Side-chain swaps in a minibinder against an IPExxxVDY family protein

The target was an IPExxxVDY family protein from Flavobacteriales.

Target sequence: MAKVKHYTLDEIVEDDFSLIAIHSSCEGYYLAFLLNSHCKSSFVQSKNSKVSKQQMDYPFESYEWIDPINGIEIRIISNKHLIFQDENQKGSSLFDLPKTKELYLVKDLKDVDYIIKIKTGIETQLLLDKMESIVQISYRYLIDQSQLNLDLIKT

Starting binder sequence: MDILEELLELPNEEIQKINDILDKISEENKDDPEAQEKIKKLKELLEMVVEVKKNPAQGPFLLIFALKNGFISKEYAEKLRPVFDKLLEEEKKQ

Modelled complex:
Amino acid sequence: MAKVKHYTLDEIVEDDFSLIAIHSSCEGYYLAFLLNSHCKSSFVQSKNSKVSKQQMDYPFESYEWIDPINGIEIRIISNKHLIFQDENQKGSSLFDLPKTKELYLVKDLKDVDYIIKIKTGIETQLLLDKMESIVQISYRYLIDQSQLNLDLIKT
Amino acid sequence: MDILEELLELPNEEIQKINDILDKISEENKDDPEAQEKIKKLKELLEMVVEVKKNPAQGPFLLIFALKNGFISKEYAEKLRPVFDKLLEEEKKQ
């Protein structure tokens, strides 16, 4: 009897994916629009734009292209999220300026604006090649995952 | 005043004529950075309109762009949302 086969769904489901780094000054909705126009993708804004880890939600802006019939699961995820300290101190003190803290989806890649997670459906190099016509993307590359903390991406 | 609805109803040839006029206005106002930015946003709007006519699924991104850049009010954005939803439903059937 195979009682030795213990696995968690998270460990099995999140093992194989490719990551593309995107440098662009575009807002995320416009980047998704450009990708749909130039690469014939079908990204839409994710209704659950949060990435969860250890019972905490990290609200990174995201867009998804999910087509189960054609076996496509690809996401665009912002690599940066800004947290504002309590901003409701207006008028109580002129010296209480709002403060921000930056969270990163991949902390080792702080200069990357967006990450495209390809779980299935398109060859990574094909998508990279199709992006060449998008002048608003200043730099793009396949991420080498071997030395990175990917805990927030694997959910 | 719903410039976005009027643009969505125009043939692409007429949108191109507007784009050509914008090019002329841009040349006449090369030294005005504020005018250049407004013209750039208008040309981006026209490009998005042409694309949404071919692919109505992109409508929500057009609405966000138009709202954020002051081409429509929040009231008009909510008015237009059902139009794109209906077009997507019709595209799925045929």

None of these binders was made or assayed, and all structures and effects on binding are predictions.

The first trial was Gln58Asn, in the binder's fourth helix. Gln58 had rested against target Phe33 and Asn36, hydrogen bonding to the Phe33 backbone and to Asn36 and Ser37. The swap came out ahead in the prediction and was carried forward. Asn58 retained the packing but hydrogen bonded only to Asn36. Nearby, binder Asn55 gained a bond to the backbone of target Ser41, and binder Ala57 met target Ser42. The shorter amide may have let this stretch settle closer to the target loop.

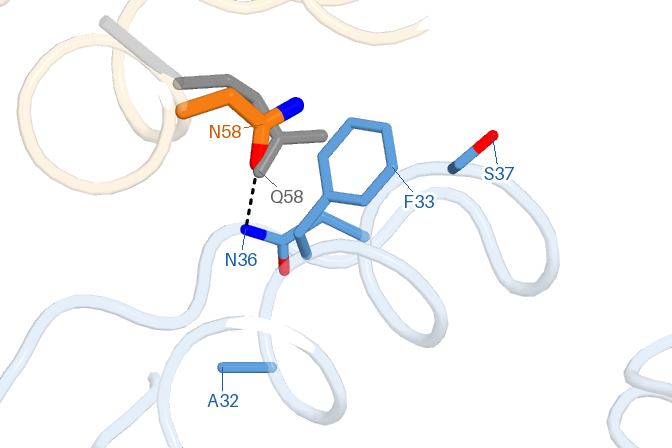
Gln58Asn beside target Ala32, Phe33, Asn36 and Ser37, with the old side chain in gray, the new one in orange and target residues in blue. The close-ups each come from a single predicted structure, whose polar contacts are dashed; the text counts only contacts that most of the models share.

The second trial combined Lys41His/Lys53Arg in the third helix with Asn69Tyr in the fourth. None of the original residues had steady contact with the target. The variant ranked better and became the best design so far, with all three swaps retained. The new side chains made no steady contact either, so the contacts did not explain the gain, and no single swap could be credited.

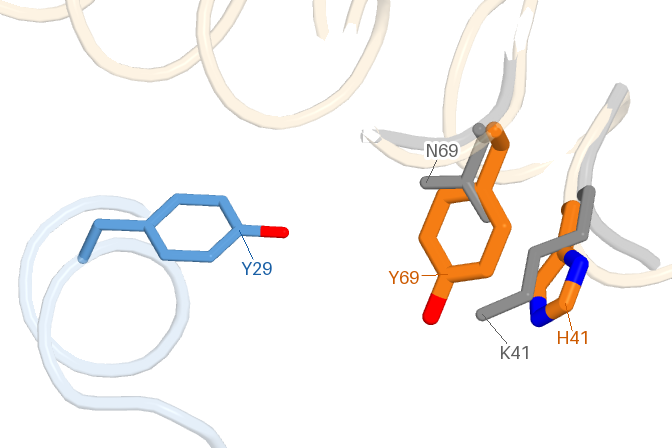
Asn69Tyr and Lys41His, with target Tyr29.

In the third trial, Ala57Phe replaced the small fourth-helix residue that lay against target Ser42. It ranked worse than the best design so far and was dropped. Phe57 reached target Val44 as well as Ser42, and binder Asn58 added a hydrogen bond to target Ser37. However, binder Asn55 lost a bond to Ser42, and binder Glu47 lost contact with target Phe33. The bulky ring may have disturbed the close fit against the loop.

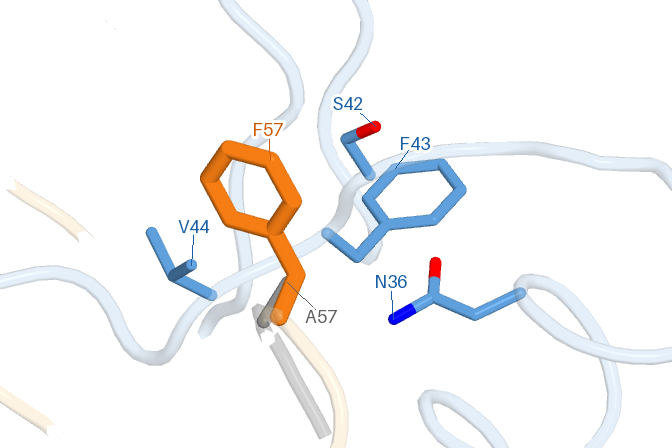
Ala57Phe with target Asn36, Ser42, Phe43 and Val44.

The fourth trial was Met1Ser/Ala57Gln/Asn58Gln. Met1, at the binder's N-terminus, had no steady target contact, while Ala57 touched target Ser42 and Asn58 engaged target Phe33 and Asn36. This combination came out far behind in the prediction and was discarded. Ser1 stayed clear of the target, Gln57 only grazed Ser42, and Gln58 recovered its original hydrogen bonds. Binder Asn55, though, lost its bonds to target Ser41 and Ser42. The result agreed with a preference for short residues at 57 and 58, without separating their effects.

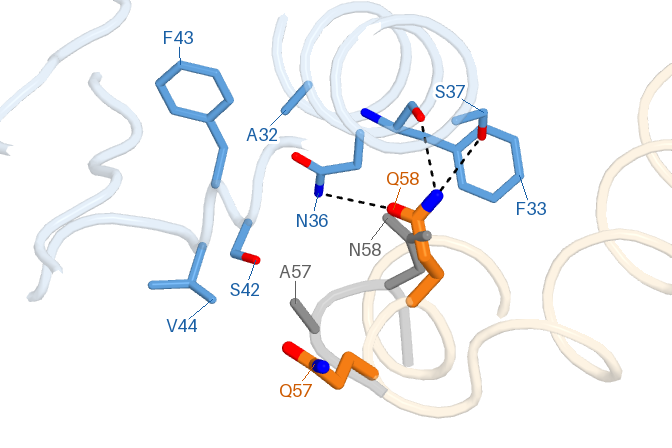
Asn58Gln and Ala57Gln with target Ala32, Phe33, Asn36, Ser37, Ser42, Phe43 and Val44.

The fifth trial, Met48Arg, changed a third-helix residue that lay against the rings of target Tyr30 and Phe33. The variant ranked far worse and was not kept. Arg48 touched the same rings, but binder Glu47 and Glu51 lost contact with target Phe33 and Ser37, respectively, and the hydrogen bonds of binder Asn55 and Asn58 rearranged. Methionine is flexible and nonpolar, and this aromatic patch probably compensated poorly for shielding arginine's charge from water.

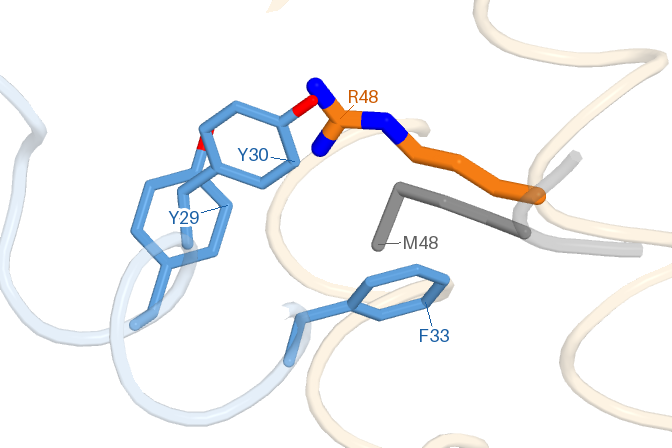
Met48Arg with target Tyr29, Tyr30 and Phe33.

Phe65Tyr, the sixth trial, added a hydroxyl to a fourth-helix ring that contacted target Tyr29 and Tyr30. The prediction came out about level, and Phe65 was retained. Tyr65 met the same tyrosines and formed no new hydrogen bond, suggesting that the ring supplied the useful contact and the hydroxyl was merely tolerated.

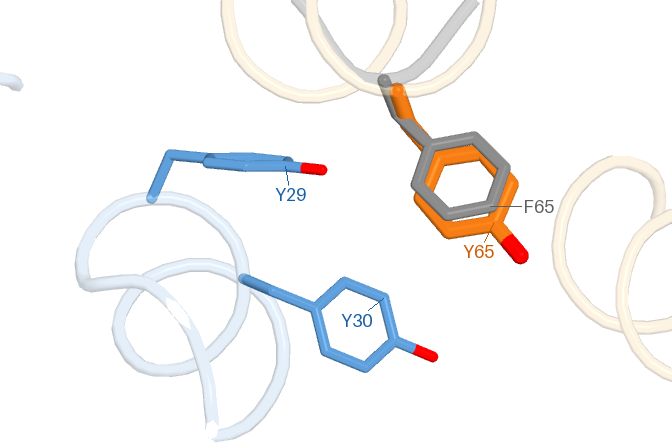
Phe65Tyr with target Tyr29 and Tyr30.

The seventh trial introduced Glu51Phe/Ala57Leu/Ile64Thr. Glu51, in the third helix, had touched target Phe33 and Ser37; in the fourth helix, Ala57 had touched target Ser42 and Ile64 target Tyr29. Ranking far worse than the best design so far, the set was rejected. Phe51 extended to target Asn36, Leu57 met target Val44 instead of Ser42, and Thr64 stayed on Tyr29. Binder Asn55 lost its loop hydrogen bonds, and binder Asn58 no longer packed against Asn36. Crowding at 51 or 57, or the smaller, more polar residue at 64, could each have contributed.

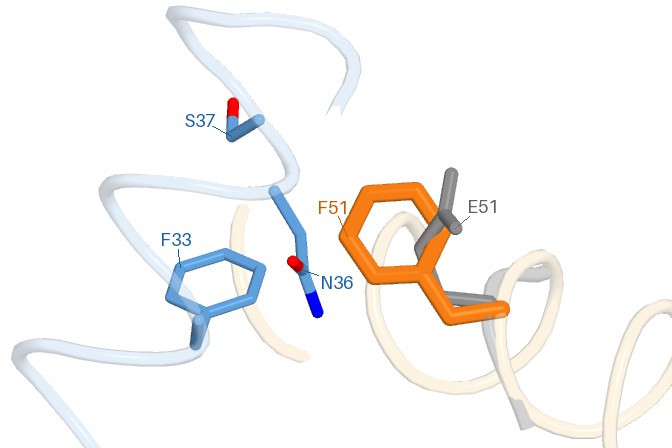
Glu51Phe with target Phe33, Asn36 and Ser37, the old binder superimposed on the new pose.

The eighth trial was Phe61Ile. From the fourth helix, Phe61 had reached into a largely nonpolar pocket formed by target Tyr29, Ala32, Phe33, Phe43, Val44 and Tyr63. The swap fell far behind in the prediction and was set aside. Ile61 touched only Tyr29, Ala32 and Phe33. Binder Phe65 also lost target Tyr30, and binder Asn55 lost its bond to target Ser42. Hydrophobicity alone was apparently insufficient, as the short, branched side chain lacked the reach and flat shape of a ring.

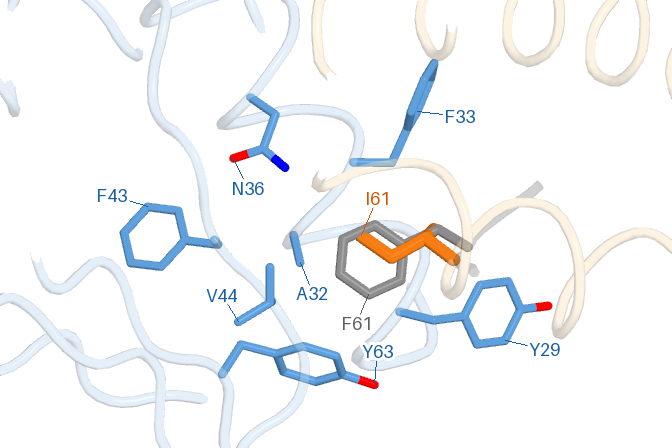
Phe61Ile with target Tyr29, Ala32, Phe33, Asn36, Phe43, Val44 and Tyr63.

The ninth trial comprised Glu47Gln/Ala57Asn/Phe61Leu. Glu47, in the third helix, had leaned on target Phe33, Ala57 had met target Ser42, and Phe61 had occupied the pocket. The variant ranked far worse and was not taken further. New hydrogen bonds joined binder Gln47 to target Tyr30, binder Asn57 to target Ser42 and binder Tyr69 to target Glu27. Leu61, however, missed target Phe43 and Val44, and binder Asn55 lost its loop bonds. The added polar contacts plausibly failed to offset an underfilled pocket, although the leucine was not tried alone.

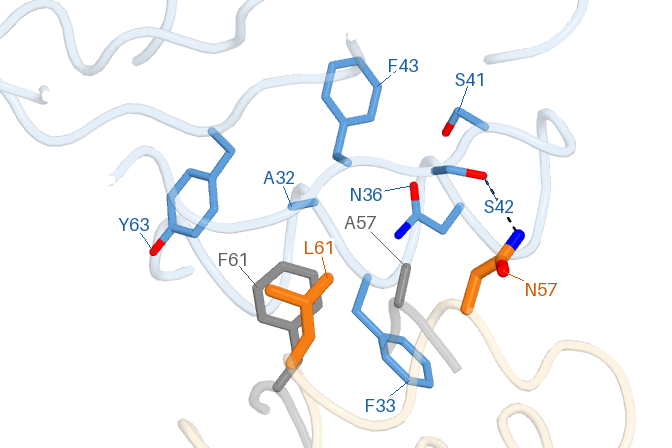
Phe61Leu and Ala57Asn with target Ala32, Phe33, Asn36, Ser41, Ser42, Phe43 and Tyr63.

The tenth trial made the swaps Met48Gln/Phe65Asp/Tyr69Arg. Met48 and Phe65 had together covered target Tyr29, Tyr30 and Phe33, whereas Tyr69 had no steady partner. In the prediction this design came out far behind, and it was dropped. Neither Gln48 nor Arg69 held a steady contact. Asp65 touched and hydrogen bonded to Tyr29 but no longer reached Tyr30. Loss of nonpolar cover over the target's rings was a likely cause, though it could not be assigned to one swap.

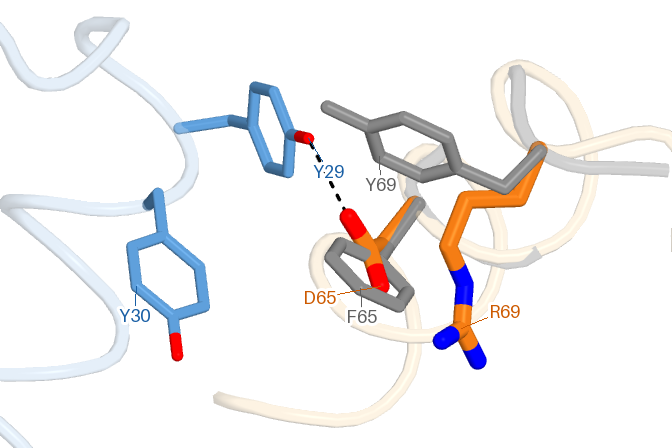
Phe65Asp and Tyr69Arg with target Tyr29 and Tyr30.

The eleventh trial was Leu42Ile/Asn58Leu/Phe65Tyr. Leu42, in the third helix, had no steady target contact; Asn58 had packed against target Phe33 and Asn36, hydrogen bonding to the latter, and Phe65 had contacted target Tyr29 and Tyr30. The combination ranked far worse and was discarded. Its modelled placement on the target was too uncertain for contacts to be read. Because Phe65Tyr had been neutral alone, suspicion fell on Leu58, whose side chain cannot hydrogen bond, or on Ile42, which might have altered the binder's own packing.

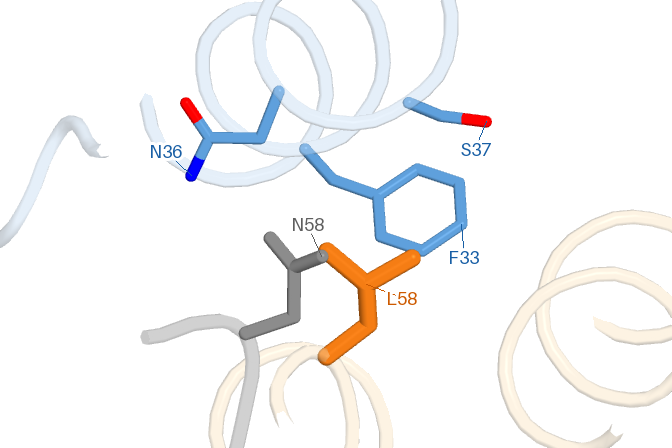
Asn58Leu with target Phe33, Asn36 and Ser37.

The twelfth trial combined Asn55Phe/Tyr69Arg/Leu88Met. Asn55, in the loop before the fourth helix, had hydrogen bonded to target Ser42 and the backbone of target Ser41. Tyr69 had no steady contact, and Leu88, in the fifth helix, only brushed target Val44. The design came out far behind the best design so far in the prediction and was not adopted. Phe55 lay against target Ser37, Arg69 grazed target Glu27 and Tyr29, and Met88 packed against Val44. Removing the amide that held the target loop was a plausible cost, but the other swaps may have shared in the decline.

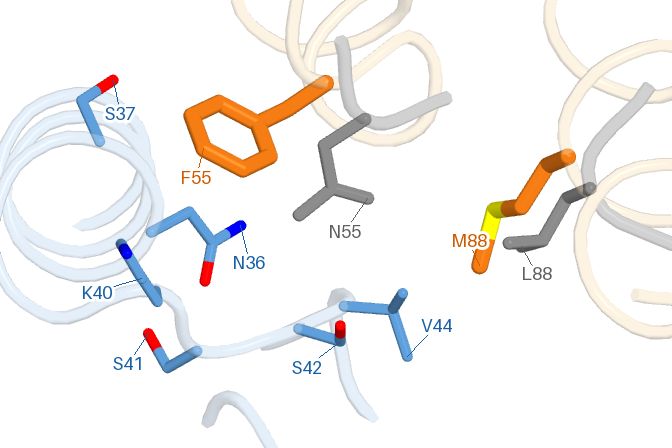
Asn55Phe and Leu88Met with target Asn36, Ser37, Lys40, Ser41, Ser42 and Val44.

In the thirteenth trial, Phe65Trp enlarged the ring that faced target Tyr29 and Tyr30. It ranked worse, so Phe65 stayed. Trp65 found no additional partners, and binder Glu47 lost contact with target Phe33. Since tyrosine had been tolerated here, the wider indole may have nudged the binder out of its preferred position.

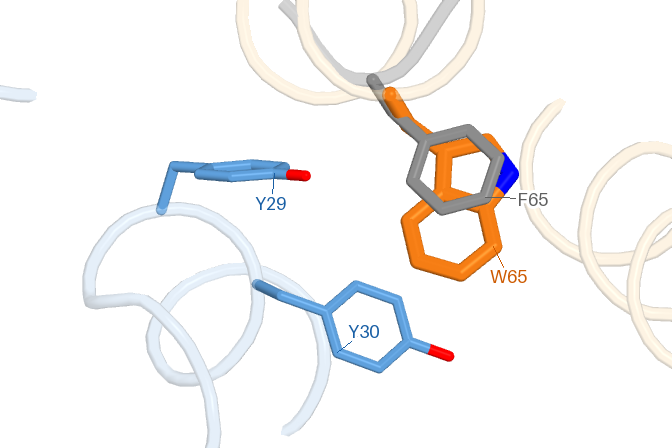
Phe65Trp with target Tyr29 and Tyr30.

The fourteenth trial, Phe61Tyr, altered the ring in the pocket lined by target Tyr29, Ala32, Phe33, Phe43, Val44 and Tyr63. It ranked about the same as the best design so far and did not replace it. Tyr61 gave up packing against Phe43 and Val44 but hydrogen bonded to the backbone of target Phe43 and Gln45. Unlike isoleucine or leucine, it preserved the ring, and its new bonds probably balanced the lost packing and the cost of burying a hydroxyl.

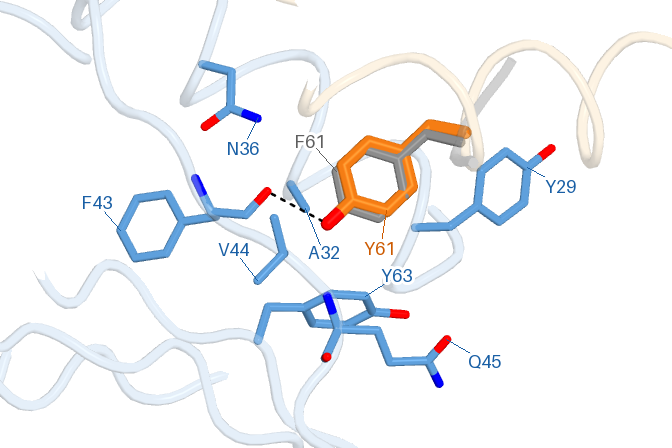
Phe61Tyr with target Tyr29, Ala32, Asn36, Phe43, Val44, Gln45 and Tyr63.

The fifteenth trial was Glu44Tyr, at a third-helix position that made only glancing contact with target Tyr30. The swap came out behind in the prediction and was not retained. Tyr44 merely skimmed target Tyr30 and Gln136, so the ring added little packing, and the contacts did not account for the decline.

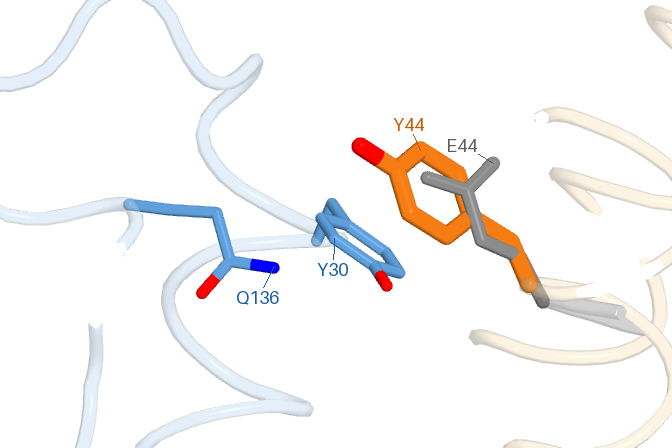
Glu44Tyr with target Tyr30 and Gln136.

The best design overall came from the second trial and carried Lys41His/Lys53Arg/Gln58Asn/Asn69Tyr. It ranked far better than the starting binder, and its interface was predicted with confidence.

Final binder sequence: MDILEELLELPNEEIQKINDILDKISEENKDDPEAQEKIKHLKELLEMVVEVRKNPANGPFLLIFALKYGFISKEYAEKLRPVFDKLLEEEKKQ

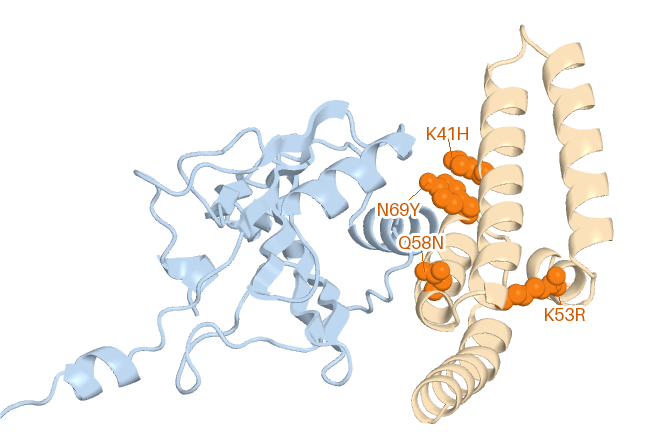
The whole final complex, with the target in pale blue, the binder in pale orange and the side chains that differ from the start as orange spheres.

Overall, the predictions favored a binder that covered the target's aromatic patch and filled the adjoining pocket. Binder position 61 called for phenylalanine or tyrosine in that pocket. The same two rings suited position 65, against target Tyr29 and Tyr30, and nonpolar methionine suited position 48, against target Tyr30 and Phe33. Binder Glu47, Glu51 and Ile64 added packing, and binder Lys68 formed a salt bridge with target Glu27, although none of these was varied alone.

Along the polar edge, the predictions favored compact binder residues: Asn58 bonded to target Asn36, Ala57 against target Ser42 and, on less direct evidence, Asn55 bonded to target Ser41 and Ser42. They weighed against an aliphatic residue at 61, a charged or polar one at 48, bulk at 57, tryptophan at 65 and tyrosine at 44. Extra hydrogen bonds did not rescue designs that gave up the central aromatic packing.